User: The target is an AMIN domain-containing protein from a Pseudomonadales bacterium: MRSSRLHGASRAGLRALMLMAALLATGTVQALSLGNASLQSRVGEPLRVSIPLGSLGAVTQEEIIVGRAPEADYARFGIDPAALATALRFELLVDKRGNASVEVRSDKPLSEPFIDVVVEVRWPTGRLVREYTLLLDLPPR

The starting nanobody is: QVQLQESGGGLVQAGGSLRLSCAASGSISSMDRLGWYRQAPGKQREFVAISLGGRINYAGSVKGRFTISRDNAKNTVYLQMNSLEPEDTAVYYCNVKLEPLHYWGQGTQVTVSA

Predicted complex (target, then binder):
């Protein structure tokens, strides 16, 4: 079988198939991202950390749940379970320009010069967990 | 998988010195975080020293007396402990982080007698 119509159709079909596959690969999944933590507090102060949350796409603020990851995630990362005793609050902040961040705070001052925290972000189609080890600066003398 | 083995602990009189070593089964040059922790009987494990991205910090109770260091060629982390006091008595643990996992040694006992 050596029809010139078949050879031309085969090449056109292959290009069309690859274009269709590329389109499918580019348009199907939204995944939020967590950026690098910005530490805004020092040893001896209540903790203040800001973490950029990106790639929201069509996900709305009301659909996003932020918090401390479950104990199992701390264990998977090898973090001392005593880290779970530090009371932390997690809030989603979206400013007027649409920039989102996860704000991590404590009510009590932190006395240790570091903190390990695992942040969980959940939305209708996904979940993200990221571990942070943050080194706190000492207060000015 | 990284395995850590601490050594150099023992019994020492107050005012004395010890150097703890932590030998790693793999290269430590790529590890973000190197640290030492300790646990006294009946207490929770507490932070002693950390090196994170080249920045070094110590617990207030040991600052000026203890020094963390590393030898990448030997894949070893050190804790030099000077001016030891009975309150420094604990099991000392080495900790390293190879992003994103933390690895722990089994500990070495340090006992400081009055």
């Amino acid at each position: 079988m050596r029809s010139s119509r078949l050879h031309g159709a085969s090449r056109a079909g292959l290009r069309a198939l690859m274009l269709m596959a590329a389109l499918l690969a580019t348009g199907t999944v939204q995944a939020l991202s967590l950026g690098n933590a910005s530490l805004q507090s020092r040893v001896g102060e209540p903790l203040r950390v800001s973490i950029p949350l990106g790639s929201l796409g069509a996900v709305t603020q009301e659909e996003i749940i932020v918090g401390r990851a479950p104990e199992a995630d701390y264990a998977r990362f090898g973090i001392d379970p005593a880290a779970l005793a530090t009371a932390l609050r997690f809030e989603l902040l979206v400013d007027k320009r649409g920039n989102a961040s996860v704000e991590v705070r404590s009510d009590k001052p932190l006395s240790e010069p570091f903190i390990d925290v695992v942040v969980e972000v959940r939305w209708p189609t996904g979940r993200l967990v990221r571990e942070y080890t943050l080194l706190l600066d000492l207060p000015p003398r | 998988q990284v395995q850590l083995q601490e050594s150099g602990g023992g019994l020492v009189q107050a005012g004395g010195s010890l150097r703890l070593s932590c030998a790693a089964s793999g290269s430590i040059s790529s590890m973000d975080r190197l640290g030492w922790y300790r646990q006294a009987p009946g207490k929770q494990r507490e932070f002693v020293a950390i090196s994170l991205g080249g920045r070094i910090n110590y617990a207030g109770s040991v600052k000026g007396r203890f020094t963390i260091s590393r030898d990448n060629a030997k894949n070893t982390v050190y804790l030099q402990m000077n001016s030891l006091e009975p309150e420094d008595t604990a099991v000392y643990y080495c900790n390293v982080k190879l992003e994103p996992l933390h690895y722990w040694g089994q500990g070495t006992q340090v006992t400081v007698s009055a």

Where is the site?

Model: It spans the target's strand residues F114, D116, E131, T133 and L135, helix residues R76, F77 and A82, and loop residues G78, I79, D80, E112, P113, D137 and L138. Numbering is sequential along each chain, without an antibody scheme. All structures and binding effects here are predictions, with no binder made or tested.

User: What do the binder edits R33→L in CDR1, with L52→N and R55→K in CDR2, do?

Model: The starting design has no reliable placement on the target, so its contacts are unknown. Predicted binding stays about the same. The variant cannot be placed reliably either, and the start remains the incumbent, the best design so far.

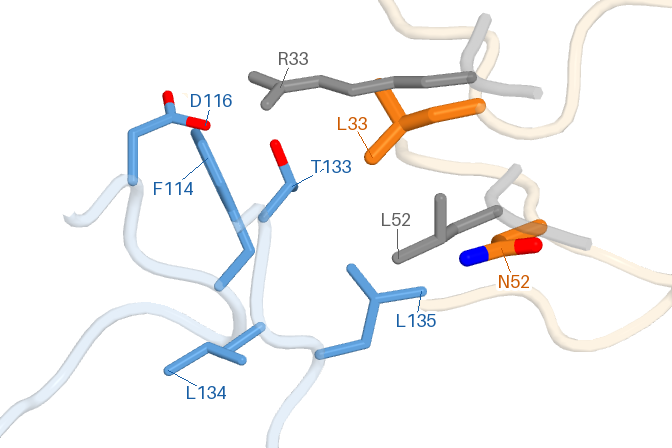
R33→L and L52→N near target F114, T133 and L135, with old side chains gray, new ones orange and target residues blue. The close-ups each come from a single predicted structure, whose polar contacts are dashed; only those that persist from model to model count as bonds in the text.

User: What about R33→E, with N57→R in CDR2 and L101→S in CDR3?

Model: The old contacts are again unknown. This step is predicted to diminish binding. Its pose is uncertain, and no single edit can be blamed.

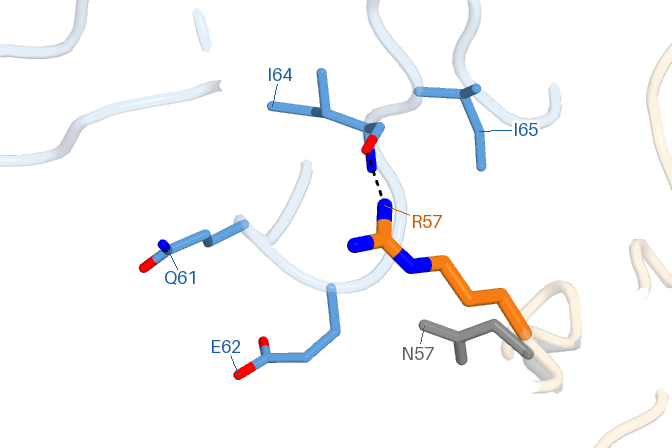
N57→R near target Q61, E62, I64 and I65, with the old binder overlaid on the new pose.

User: And L101→Q alone?

Model: L101 has no known partners, and predicted binding is essentially unchanged. The pose stays unresolved.

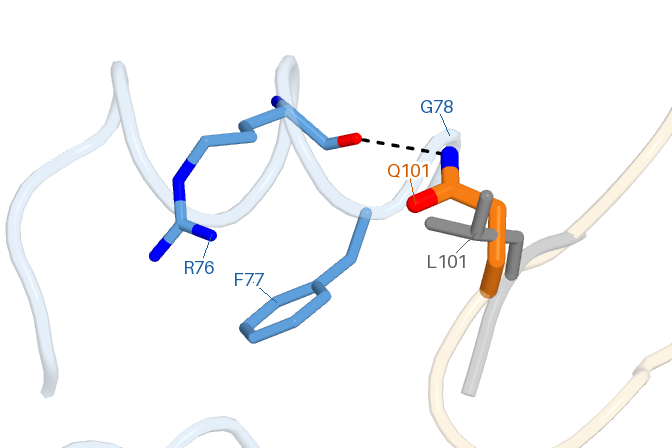
L101→Q near target R76, F77 and G78.

User: R55→Q, with K97→I and L101→N in CDR3?

Model: Their original contacts are unknown too. The variant is predicted to bind more weakly, with no dependable structure to explain why.

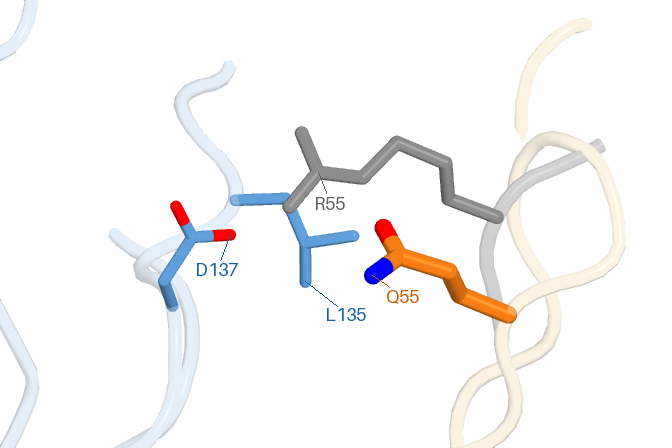
R55→Q near target L135 and D137.

User: What does N57→G do?

Model: N57 has no assignable contacts. The edit is predicted to boost binding greatly, and this design becomes the incumbent. It has a well-defined pose, although G57 only grazes target L135, which hardly explains the gain. Perhaps asparagine fits poorly here and glycine lets CDR2 settle.

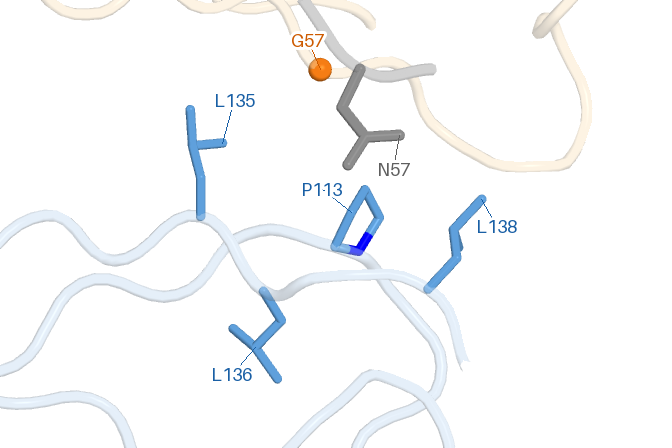
N57→G near target P113, L135, L136 and L138.

User: How about Y58→P in CDR2, with P100→S and L101→F in CDR3?

Model: Y58 brushes target E112 and P113, while P100 grazes target F77 and L101 rests against it. The variant is predicted to bind far more weakly. S100 and F101 both lie against target F77 and P58 brushes target P113, but binder R55 loses its hydrogen bond to the target's L135 backbone. Proline may distort CDR2, though this step does not isolate it.

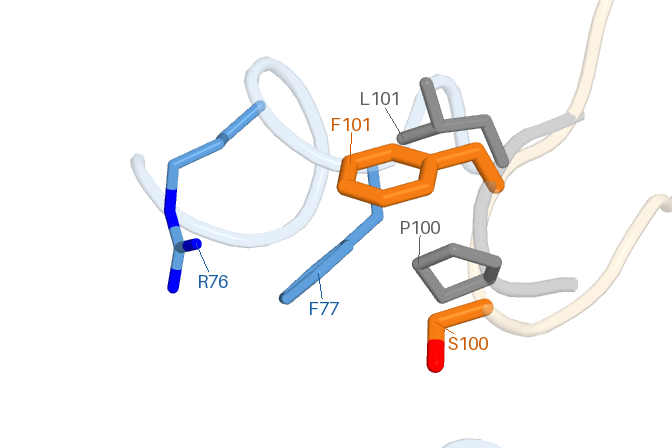
L101→F and P100→S near target R76 and F77.

User: M31→D and L34→V in CDR1, together with L52→I?

Model: M31 and L34 make no lasting target contact, and L52 sits against target T133 and L135. This design is predicted to bind more tightly, so all three edits join the incumbent. D31 and V34 stay off the interface, and I52 keeps only target T133. Binder K97 gains packing against target E131, while binder Y37 leaves target F114. A small repositioning may be responsible, but no edit can take sole credit.

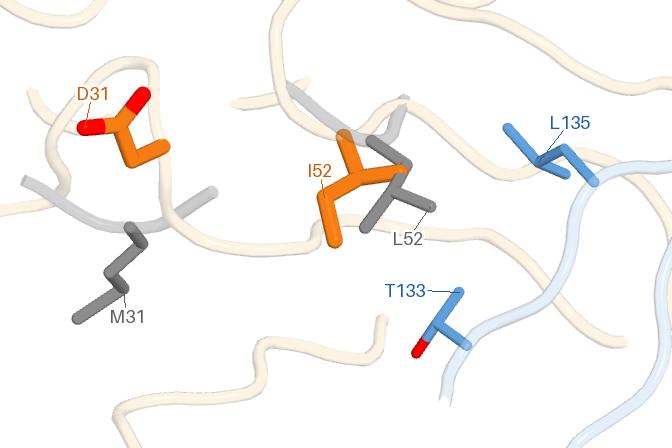
L52→I and M31→D, with target T133 and L135.

User: What about Y58→L?

Model: Y58 only skims target E112 and P113. Predicted binding holds level, so the incumbent stays. Leucine skims the same pair, and binder I52 picks up target L135. The aromatic ring seems dispensable.

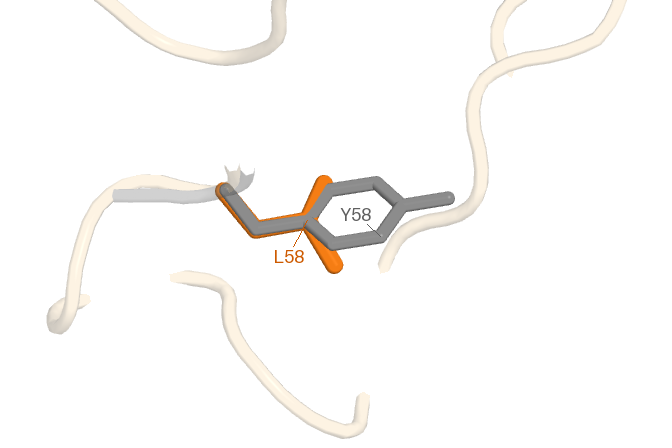
Y58→L, with no target residue close enough to draw.

User: And I52→T?

Model: I52 leans on target T133. The edit is predicted to leave binding about the same and is not kept. Threonine lightly touches target T133 and L135, suggesting that close packing here matters little.

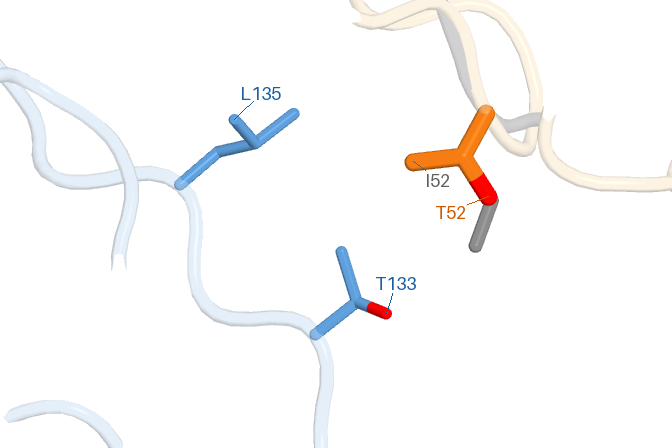
I52→T near target T133 and L135.

User: What happens with G57→R?

Model: G57 grazes target P113 and L135. The variant is predicted to bind about as tightly as the incumbent, which stays. Arginine packs against both, hydrogen-bonds to the target's L136 backbone and forms a salt bridge with target D137. However, binder R55 loses its own bridge to that aspartate, and binder I52 loses its packing against target T133. The gains and losses probably cancel.

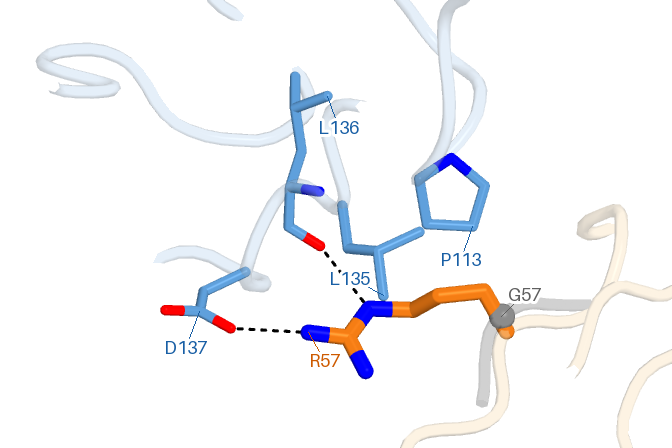
G57→R near target P113, L135, L136 and D137.

User: I50→M, in CDR2?

Model: I50 rests against target F114. Methionine is predicted to diminish binding, even though it keeps that contact and adds target T133 and L135. The contacts do not explain this; a compact, branched side chain may simply fit better than a long, flexible one.

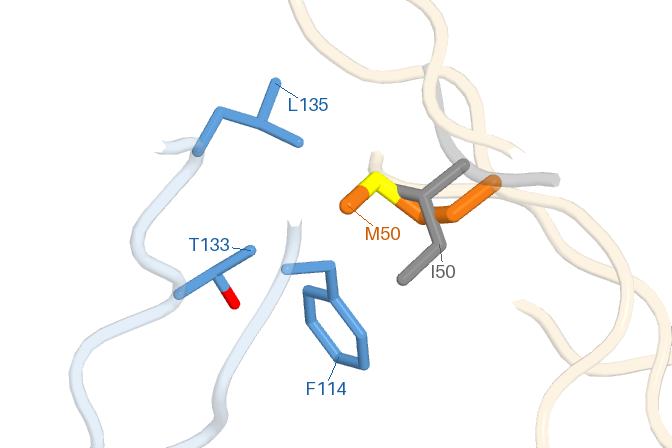
I50→M near target F114, T133 and L135.

User: What about H102→Y, in CDR3?

Model: H102 makes a backbone-to-backbone hydrogen bond with target F77, packs against target G78, I79 and E131, and hydrogen-bonds to that glutamate. With tyrosine, the design is predicted to bind much more weakly. It no longer has a reliable pose, possibly because the larger ring cannot fit as histidine does.

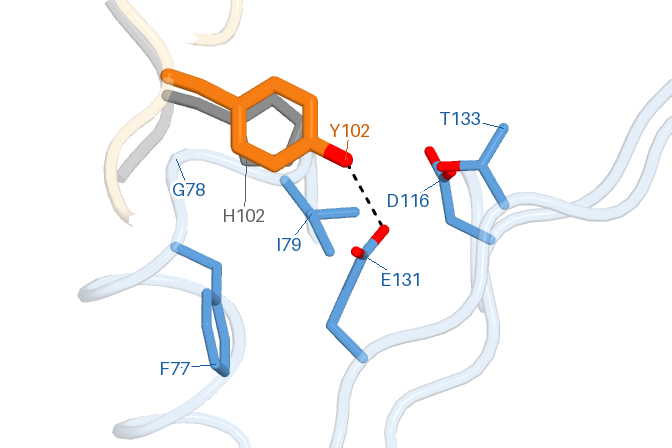
H102→Y near target F77, G78, I79 and E131.

User: And G57→E?

Model: G57 lightly contacts target P113 and L135. Glutamate is predicted to diminish binding sharply. It packs against target P113, and the interface shifts. Binder Y37, R45 and I52 gain interactions with target F114, D80 and L135, respectively. Meanwhile, binder R33 loses its salt bridge to target E131, binder R55 its hydrogen bond to target L135, and binder I52 its packing against target T133. Since arginine is tolerated, negative charge near target D137 is a likelier cause than size.

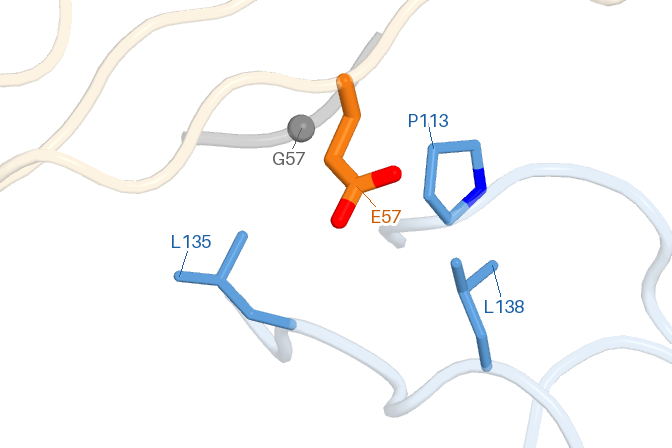
G57→E near target P113, L135 and L138.

User: How does H102→F fare?

Model: H102 lies along target F77 to I79 and hydrogen-bonds to target E131. This variant is predicted to bind far more weakly. Phenylalanine keeps the backbone bond and the packing but cannot bond to the glutamate, and binder R33 loses both its bridge to target E131 and its contact with target F114. With tyrosine also disfavored, this spot seems to need a small polar ring.

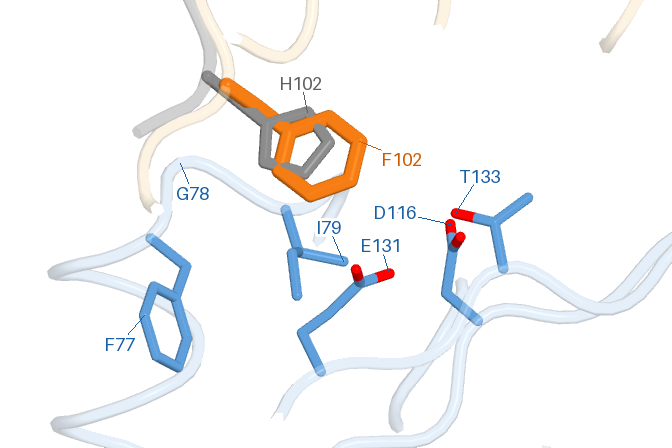
H102→F near target F77, G78, I79 and E131.

User: What about R33→L, R55→S and P100→K?

Model: R33 forms salt bridges with target D116 and E131, lies against target F114 and T133, and hydrogen-bonds to the latter. R55 holds target L135 and D137, and P100 rests on target F77. This step is predicted to diminish binding greatly. No dependable pose remains. Removing two arginines that face acidic residues is a plausible cause, though the three edits cannot be separated.

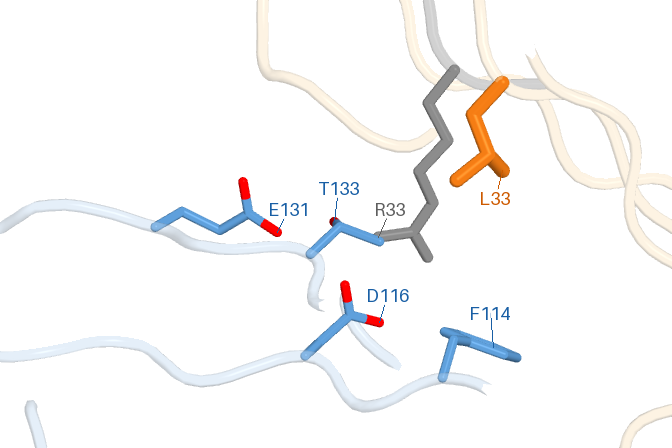
R33→L near target F114, D116, E131 and T133.

User: Which design is best overall?

Model: The incumbent carrying M31→D, L34→V, L52→I and N57→G is predicted to bind far more tightly than the start, with a confidently modelled interface. Its sequence is: QVQLQESGGGLVQAGGSLRLSCAASGSISSDDRVGWYRQAPGKQREFVAISIGGRIGYAGSVKGRFTISRDNAKNTVYLQMNSLEPEDTAVYYCNVKLEPLHYWGQGTQVTVSA

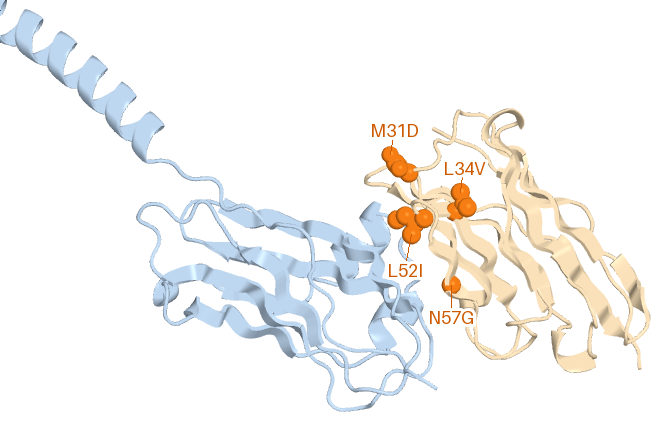
The final complex, with the target pale blue, the binder pale orange and side chains that differ from the start as orange spheres.

User: What does this target want from a binder?

Model: The predictions favor positive side chains facing its acidic residues: binder R33 at target D116 and E131, binder K97 at target E131, and binder R55 at target D137. They also favor histidine at binder 102, bonding to target E131.

Nonpolar packing completes the modelled interface, with binder F47 and I50 on target F114, and binder P100 and L101 on target F77. In the binder's framework, R45 and W104 meet target D80 and G60 bonds to target E112, though no step probes these.

At binder 57, the predictions favor glycine or arginine, and positions 52 and 58 allow some variation. They disfavor asparagine or glutamate at 57, methionine at 50 and larger aromatic rings at 102. Added contacts bring no predicted gain when they displace existing salt bridges.